The target is a helix-turn-helix domain protein from an unclassified Pelotomaculum, possibly one domain of a longer chain.

Target sequence: MPERAILKKHREKLGLTQQQVADIASINIRQYQRFESGERRISGTSFRIGAAIADILELDVHELVYNHTVEAYLKEKKEMERLKNQSEEE

Starting nanobody, numbered sequentially along the chain: EVQLVESGGGLVQPGGSLRLSCAASGGSSSLSLVGWFRQAPGKEREFVAAINEALGGTAYADSVKGRFTISADNSKNTAYLQMNSLKPEDTAVYYCAKFSSFGGSDWGQGTLVTVSS

All structures and outcomes here are computed predictions, and no binding has been measured.

What happens if the binder's CDR2 takes T to Y at position 58? The mutation is predicted to be tolerated. Threonine only grazes the target's D23 and I24, while tyrosine forms a hydrogen bond with D23, backbone to backbone. That bond does not involve the ring and brings no clear gain, so the starting design stays.

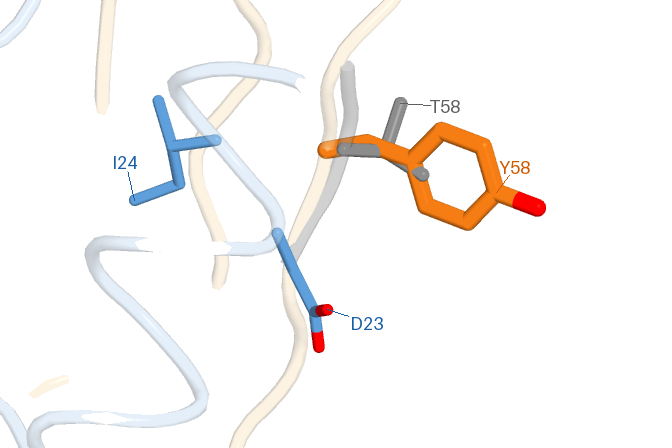
T to Y at binder position 58 near target D23 and I24, with the old side chain gray, the new one orange and target residues blue. The close-ups each come from a single predicted structure, whose polar contacts are dashed; some don't hold up in repeat predictions, and the text doesn't count them.

How about T to P at position 58? The predicted effect is strongly negative, and the binder can no longer be placed with confidence. Proline restricts the backbone and lacks an amide hydrogen, so it may distort this stretch beside the target's D23 and I24.

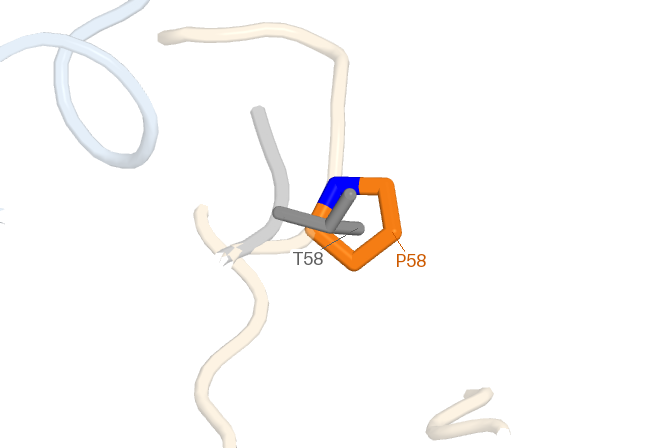
T to P at binder position 58, laid onto the earlier design's pose.

What does L to Y at position 55, also in CDR2, do? It is predicted to be damaging. Leucine rests against the target's A25 and R48, and its backbone hydrogen bonds to S26. Tyrosine yields no reliable pose, perhaps because its ring is too bulky for the site.

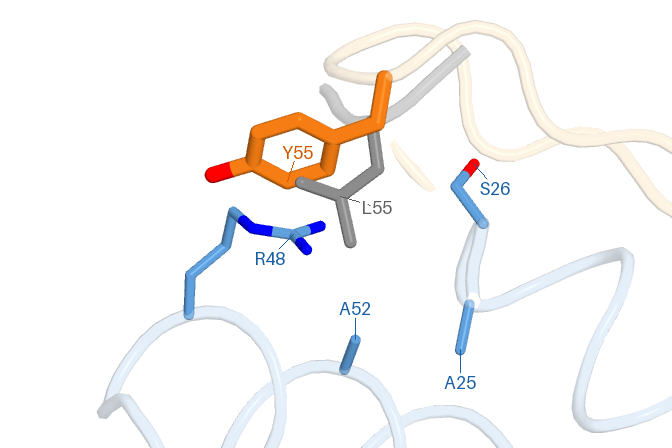
L to Y at binder position 55, with target A25, S26, R48 and A52.

How does the binder respond to N to H at position 52 in CDR2? This mutation is predicted to be advantageous, and the variant becomes the best design so far. Asparagine touches the target's I24 and hydrogen bonds to its backbone. Histidine instead lies against the target's A52 and D55 and hydrogen bonds to D55, a natural partner for its polar ring. The binder's L33 also gains contact with I24. Together these appear to outweigh the loss of backbone bonds from the binder's L55 and G57 to the target's S26.

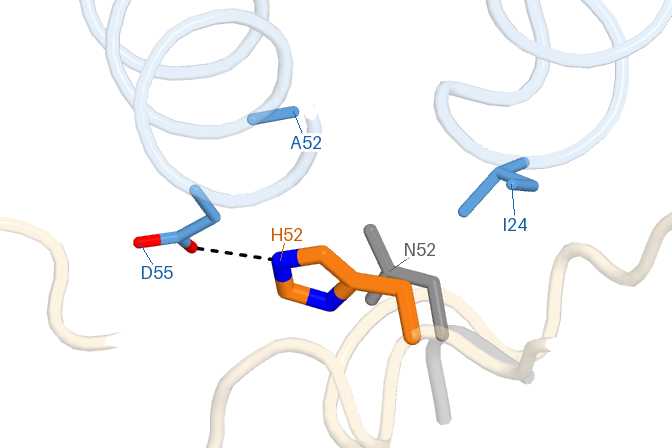
N to H at binder position 52, with target I24, A52 and D55.

With H52 carried forward, what comes of F to G at position 102 in CDR3? The predicted effect is negative. Both residues only brush the target's D60, but the binder's neighboring S101 loses its backbone bond to the target's V61. Phenylalanine may help hold a loop shape that flexible glycine loosens.

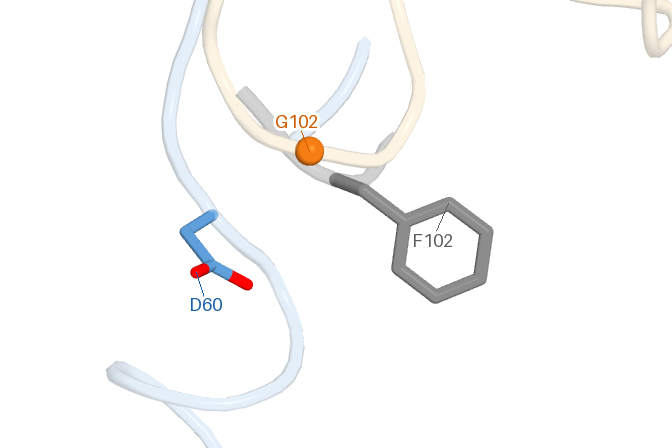
F to G at binder position 102, with target D60.

What about T to I at position 58? The predicted effect is positive, making this the best design so far. Like threonine, isoleucine hardly reaches the target's D23 and I24, but its surroundings shift. The binder's L55 and G57 regain their backbone bonds to S26, and H52 trades the target's D55 for I24, which the binder's L33 releases. Branched, nonpolar isoleucine may favor an extended backbone that seats CDR2 better.

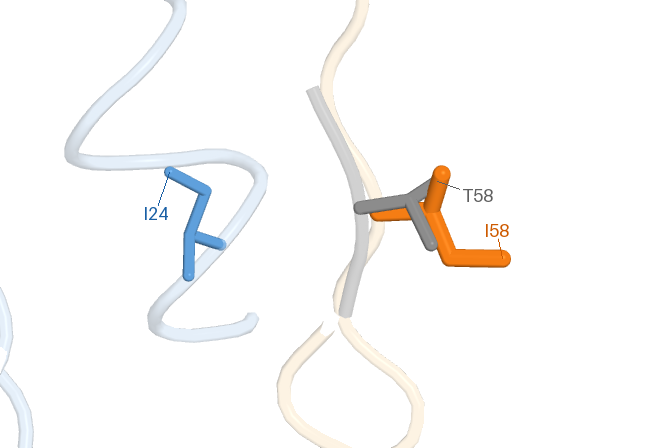
T to I at binder position 58, with target I24.

Now that the binder has H52 and I58, how does L to E at position 55 fare? It is predicted to be severely damaging. Glutamate keeps the backbone bond to the target's S26 and forms a salt bridge with R48, but leucine's contact with A25 disappears. The binder's H52 and S101 also gain hydrogen bonds to the target's D55. These contacts do not explain so large a drop, though stripping water from a charged group may cost more than the salt bridge returns.

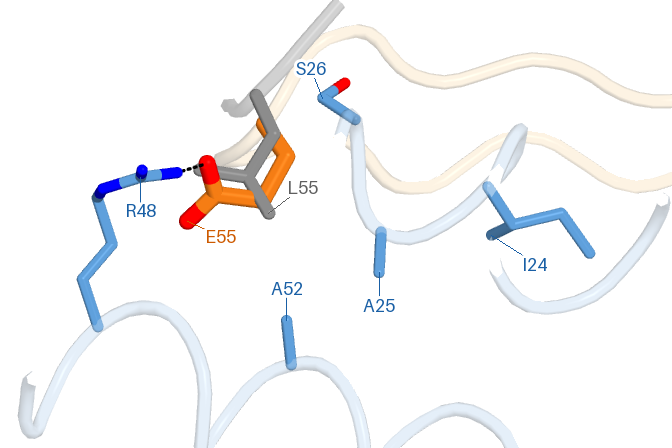
L to E at binder position 55, with target A25, S26 and R48.

What follows from H to R at position 52? A strongly negative effect is predicted. Histidine lies against the target's I24, whereas arginine meets the target's A52 and makes no salt bridge with nearby D55. The binder's L55 loses contact with A25, and G57 loses its bond to S26, suggesting that the long, charged side chain unsettles CDR2.

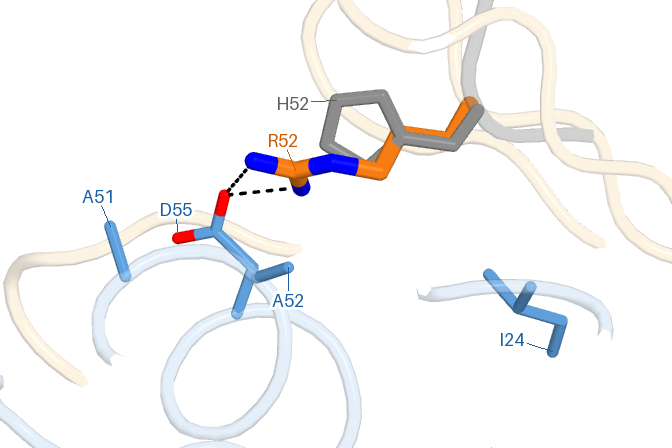
H to R at binder position 52, with target I24, A52 and D55.

Over in CDR3, what is the effect of F to R at position 99? The mutation is predicted to be damaging. In the best design so far, phenylalanine sits against the target's E58. Arginine instead forms a salt bridge with the target's D55 and a hydrogen bond to the backbone of L59. These polar links apparently cannot replace the fit of the nonpolar ring.

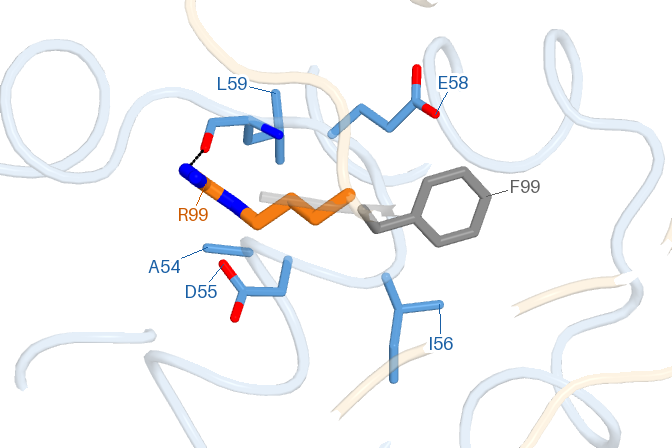
F to R at binder position 99, with target D55, E58 and L59.

What if L to Y at position 33 in CDR1 is paired with L to N at position 55? The pair is predicted to be tolerated, and the best design so far stands. Tyrosine keeps leucine's contacts with the target's D55 and I56 and adds I24. Asparagine gives up the target's A25 and R48 but retains the backbone bond to S26. The binder's H52 also picks up the target's A52 and D55, and S101 reaches A54. Gains may offset losses, but the two mutations cannot be judged separately.

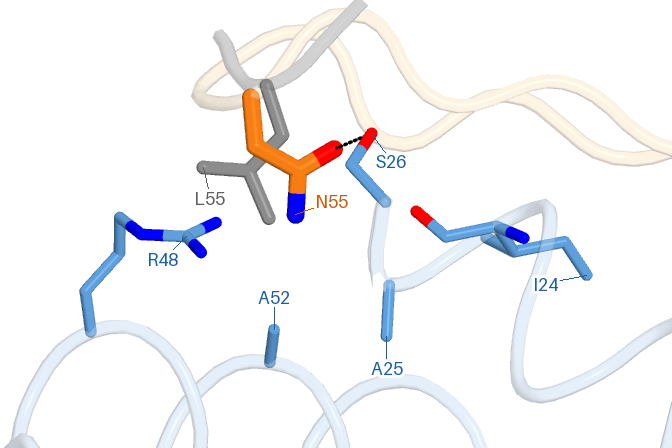
L to N at binder position 55, with target A25, S26 and R48.

Where does F to Y at position 99 lead? The predicted effect is strongly negative, although only a hydroxyl is added. Tyrosine lies against the target's D55 instead of E58, much as arginine does. The site may have no room for a polar tip, but the contacts alone do not account for the size of the loss.

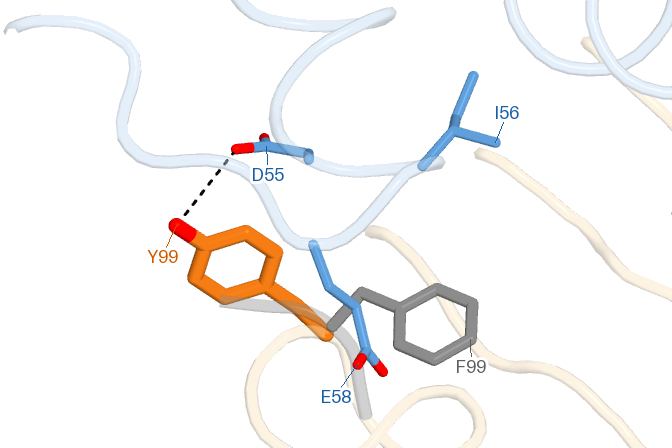
F to Y at binder position 99, with target D55, I56 and E58.

How do G to F at position 57 in CDR2 and S to N at position 105 in CDR3 work together? They are predicted to be highly damaging, leaving no dependable pose. Before the change, glycine's backbone bonds to the target's S26, and serine touches and hydrogen bonds to the target's E58. A large ring could crowd the first site, or asparagine could misalign the second, and either might be responsible.

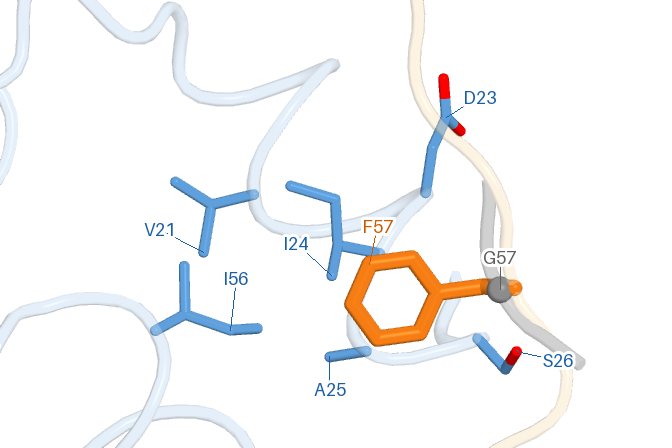
G to F at binder position 57, laid onto the earlier design's pose, with target I24, A25 and S26.

What about A to P at position 59 in CDR2, along with S to G at position 101 in CDR3? Here the predicted effect is sharply negative, and the binder's placement becomes uncertain. Alanine nestles against the target's Q20 and I24, while serine by now only skims the target's D55, D60 and V61. Proline could disturb the backbone beside the binder's Y60, which bonds to Q20, though this variant does not isolate it.

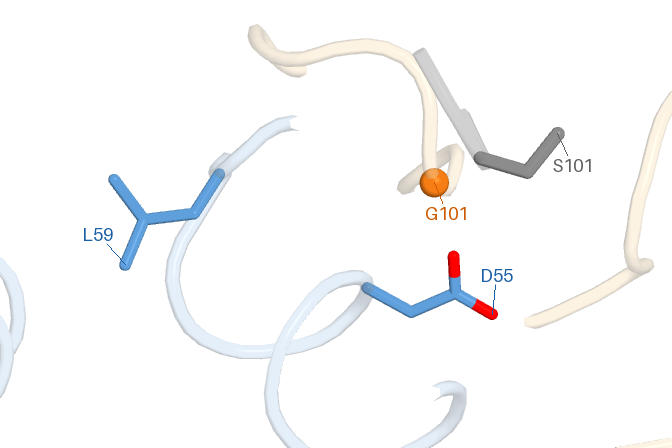
S to G at binder position 101, with target D55 and L59.

And if S to G at position 101 comes with A to M at position 50 in CDR2? This combination is predicted to be advantageous and becomes the best design so far. Methionine contacts the target's I24 as alanine does, and its longer nonpolar side chain may cover it more fully. Glycine keeps just a faint contact with the target's D55. Neither mutation can take the credit alone, but the result casts more suspicion on proline in the previous variant.

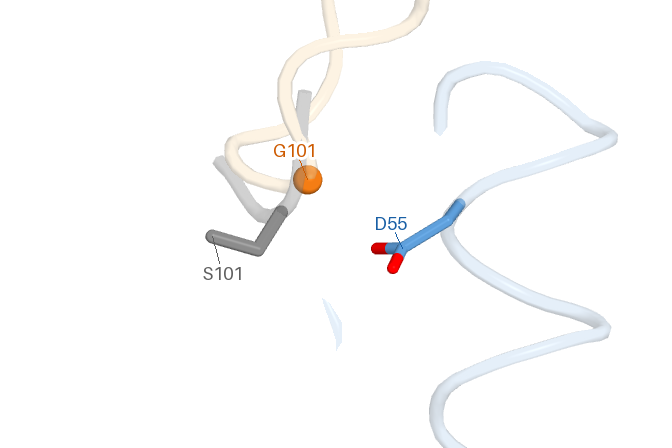
S to G at binder position 101, with target D55.

With M50 and G101 carried forward as well, what does L to M at position 33 bring? Its predicted effect is negative. Both residues lie against the target's D55 and I56, so the contacts offer no explanation. Branched leucine may simply fit more snugly than flexible methionine.

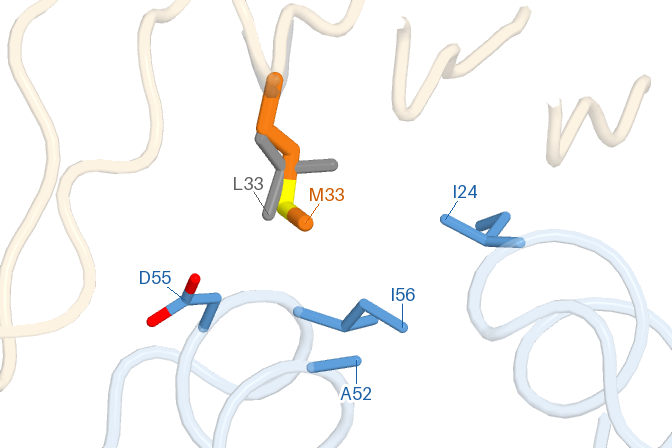
L to M at binder position 33, with target D55 and I56.

How does CDR2 take G to P at position 56? The mutation is predicted to be tolerated but is not kept. Glycine scarcely meets the target's S26, whereas proline's backbone hydrogen bonds to it. The binder's L55 and G57 lose their own bonds to S26, although L55 now leans on it. The loop seems to exchange one grip for another.

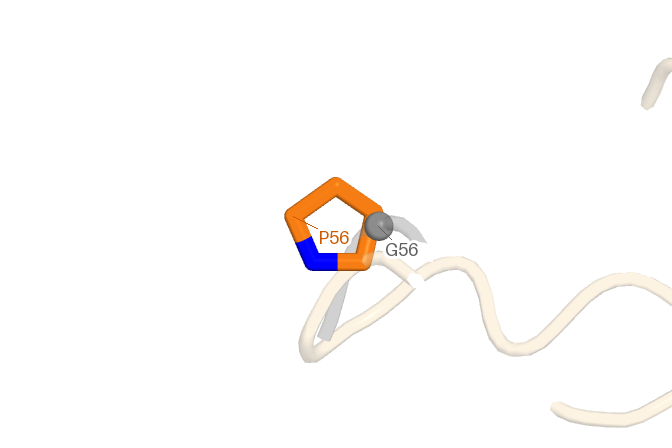
G to P at binder position 56.

What happens with L to A at position 55? The predicted effect is neutral, so leucine stays. Alanine loses the target's A25 and R48 but keeps the backbone bond to S26. The binder's G57 lets go of S26, while H52 gains the target's A52. Leucine's side chain thus looks dispensable, even though tyrosine and glutamate fare poorly here.

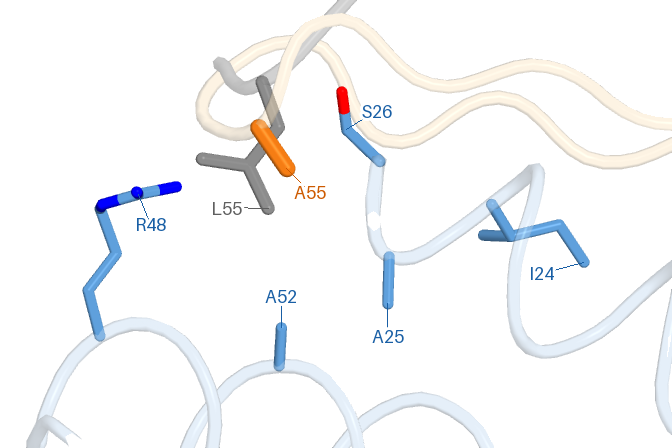
L to A at binder position 55, with target A25, S26 and R48.

What does G to D at position 104 in CDR3 change? It is predicted to be tolerated, with no gain to carry forward. Glycine only grazes the target's E58, and aspartate makes no lasting contact with the target, so its charge probably stays in solvent.

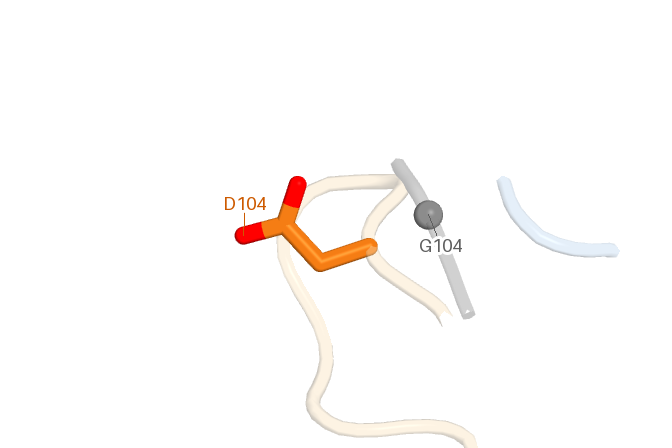
G to D at binder position 104.

The best design overall carries A to M at position 50, N to H at position 52, T to I at position 58 and S to G at position 101. It is predicted to be far better than the start, with a confidently modelled interface.

Final sequence: EVQLVESGGGLVQPGGSLRLSCAASGGSSSLSLVGWFRQAPGKEREFVAMIHEALGGIAYADSVKGRFTISADNSKNTAYLQMNSLKPEDTAVYYCAKFSGFGGSDWGQGTLVTVSS

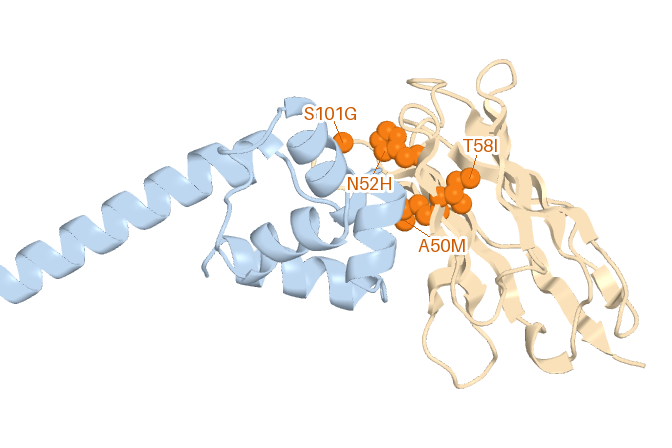
The final complex, with the target pale blue, the binder pale orange and the side chains that differ from the start as orange spheres.

The predictions favor a binder that surrounds the target's I24 with mostly nonpolar side chains: methionine at position 50, histidine at 52 and alanine at 59. Isoleucine at binder position 58 seems to help indirectly. The binder's L55 and G57 hold the target's S26 through their backbones, and position 55 accepts leucine or a small uncharged residue.

Elsewhere, the predictions favor leucine at binder position 33 against the target's D55 and I56, and phenylalanine at 99 against the target's L14 and E58. In CDR3, the binder's S105 hydrogen bonds to that same E58, and F102 is worth keeping despite its slight contact. The framework, never mutated here, contributes F37 against the target's L14, F47 against L16 and Q20, and a backbone bond from Y60 to Q20.

In the binder, the predictions argue against arginine at 52, tyrosine or glutamate at 55, arginine or tyrosine at 99, methionine at 33, glycine at 102 and proline at 58. Proline at 59, phenylalanine at 57 and asparagine at 105 are suspect, though they appear only in pairs of mutations. Both variants whose new side chain forms a salt bridge are predicted to fare worse, so close, uncharged packing looks more useful on this surface than pairing charges.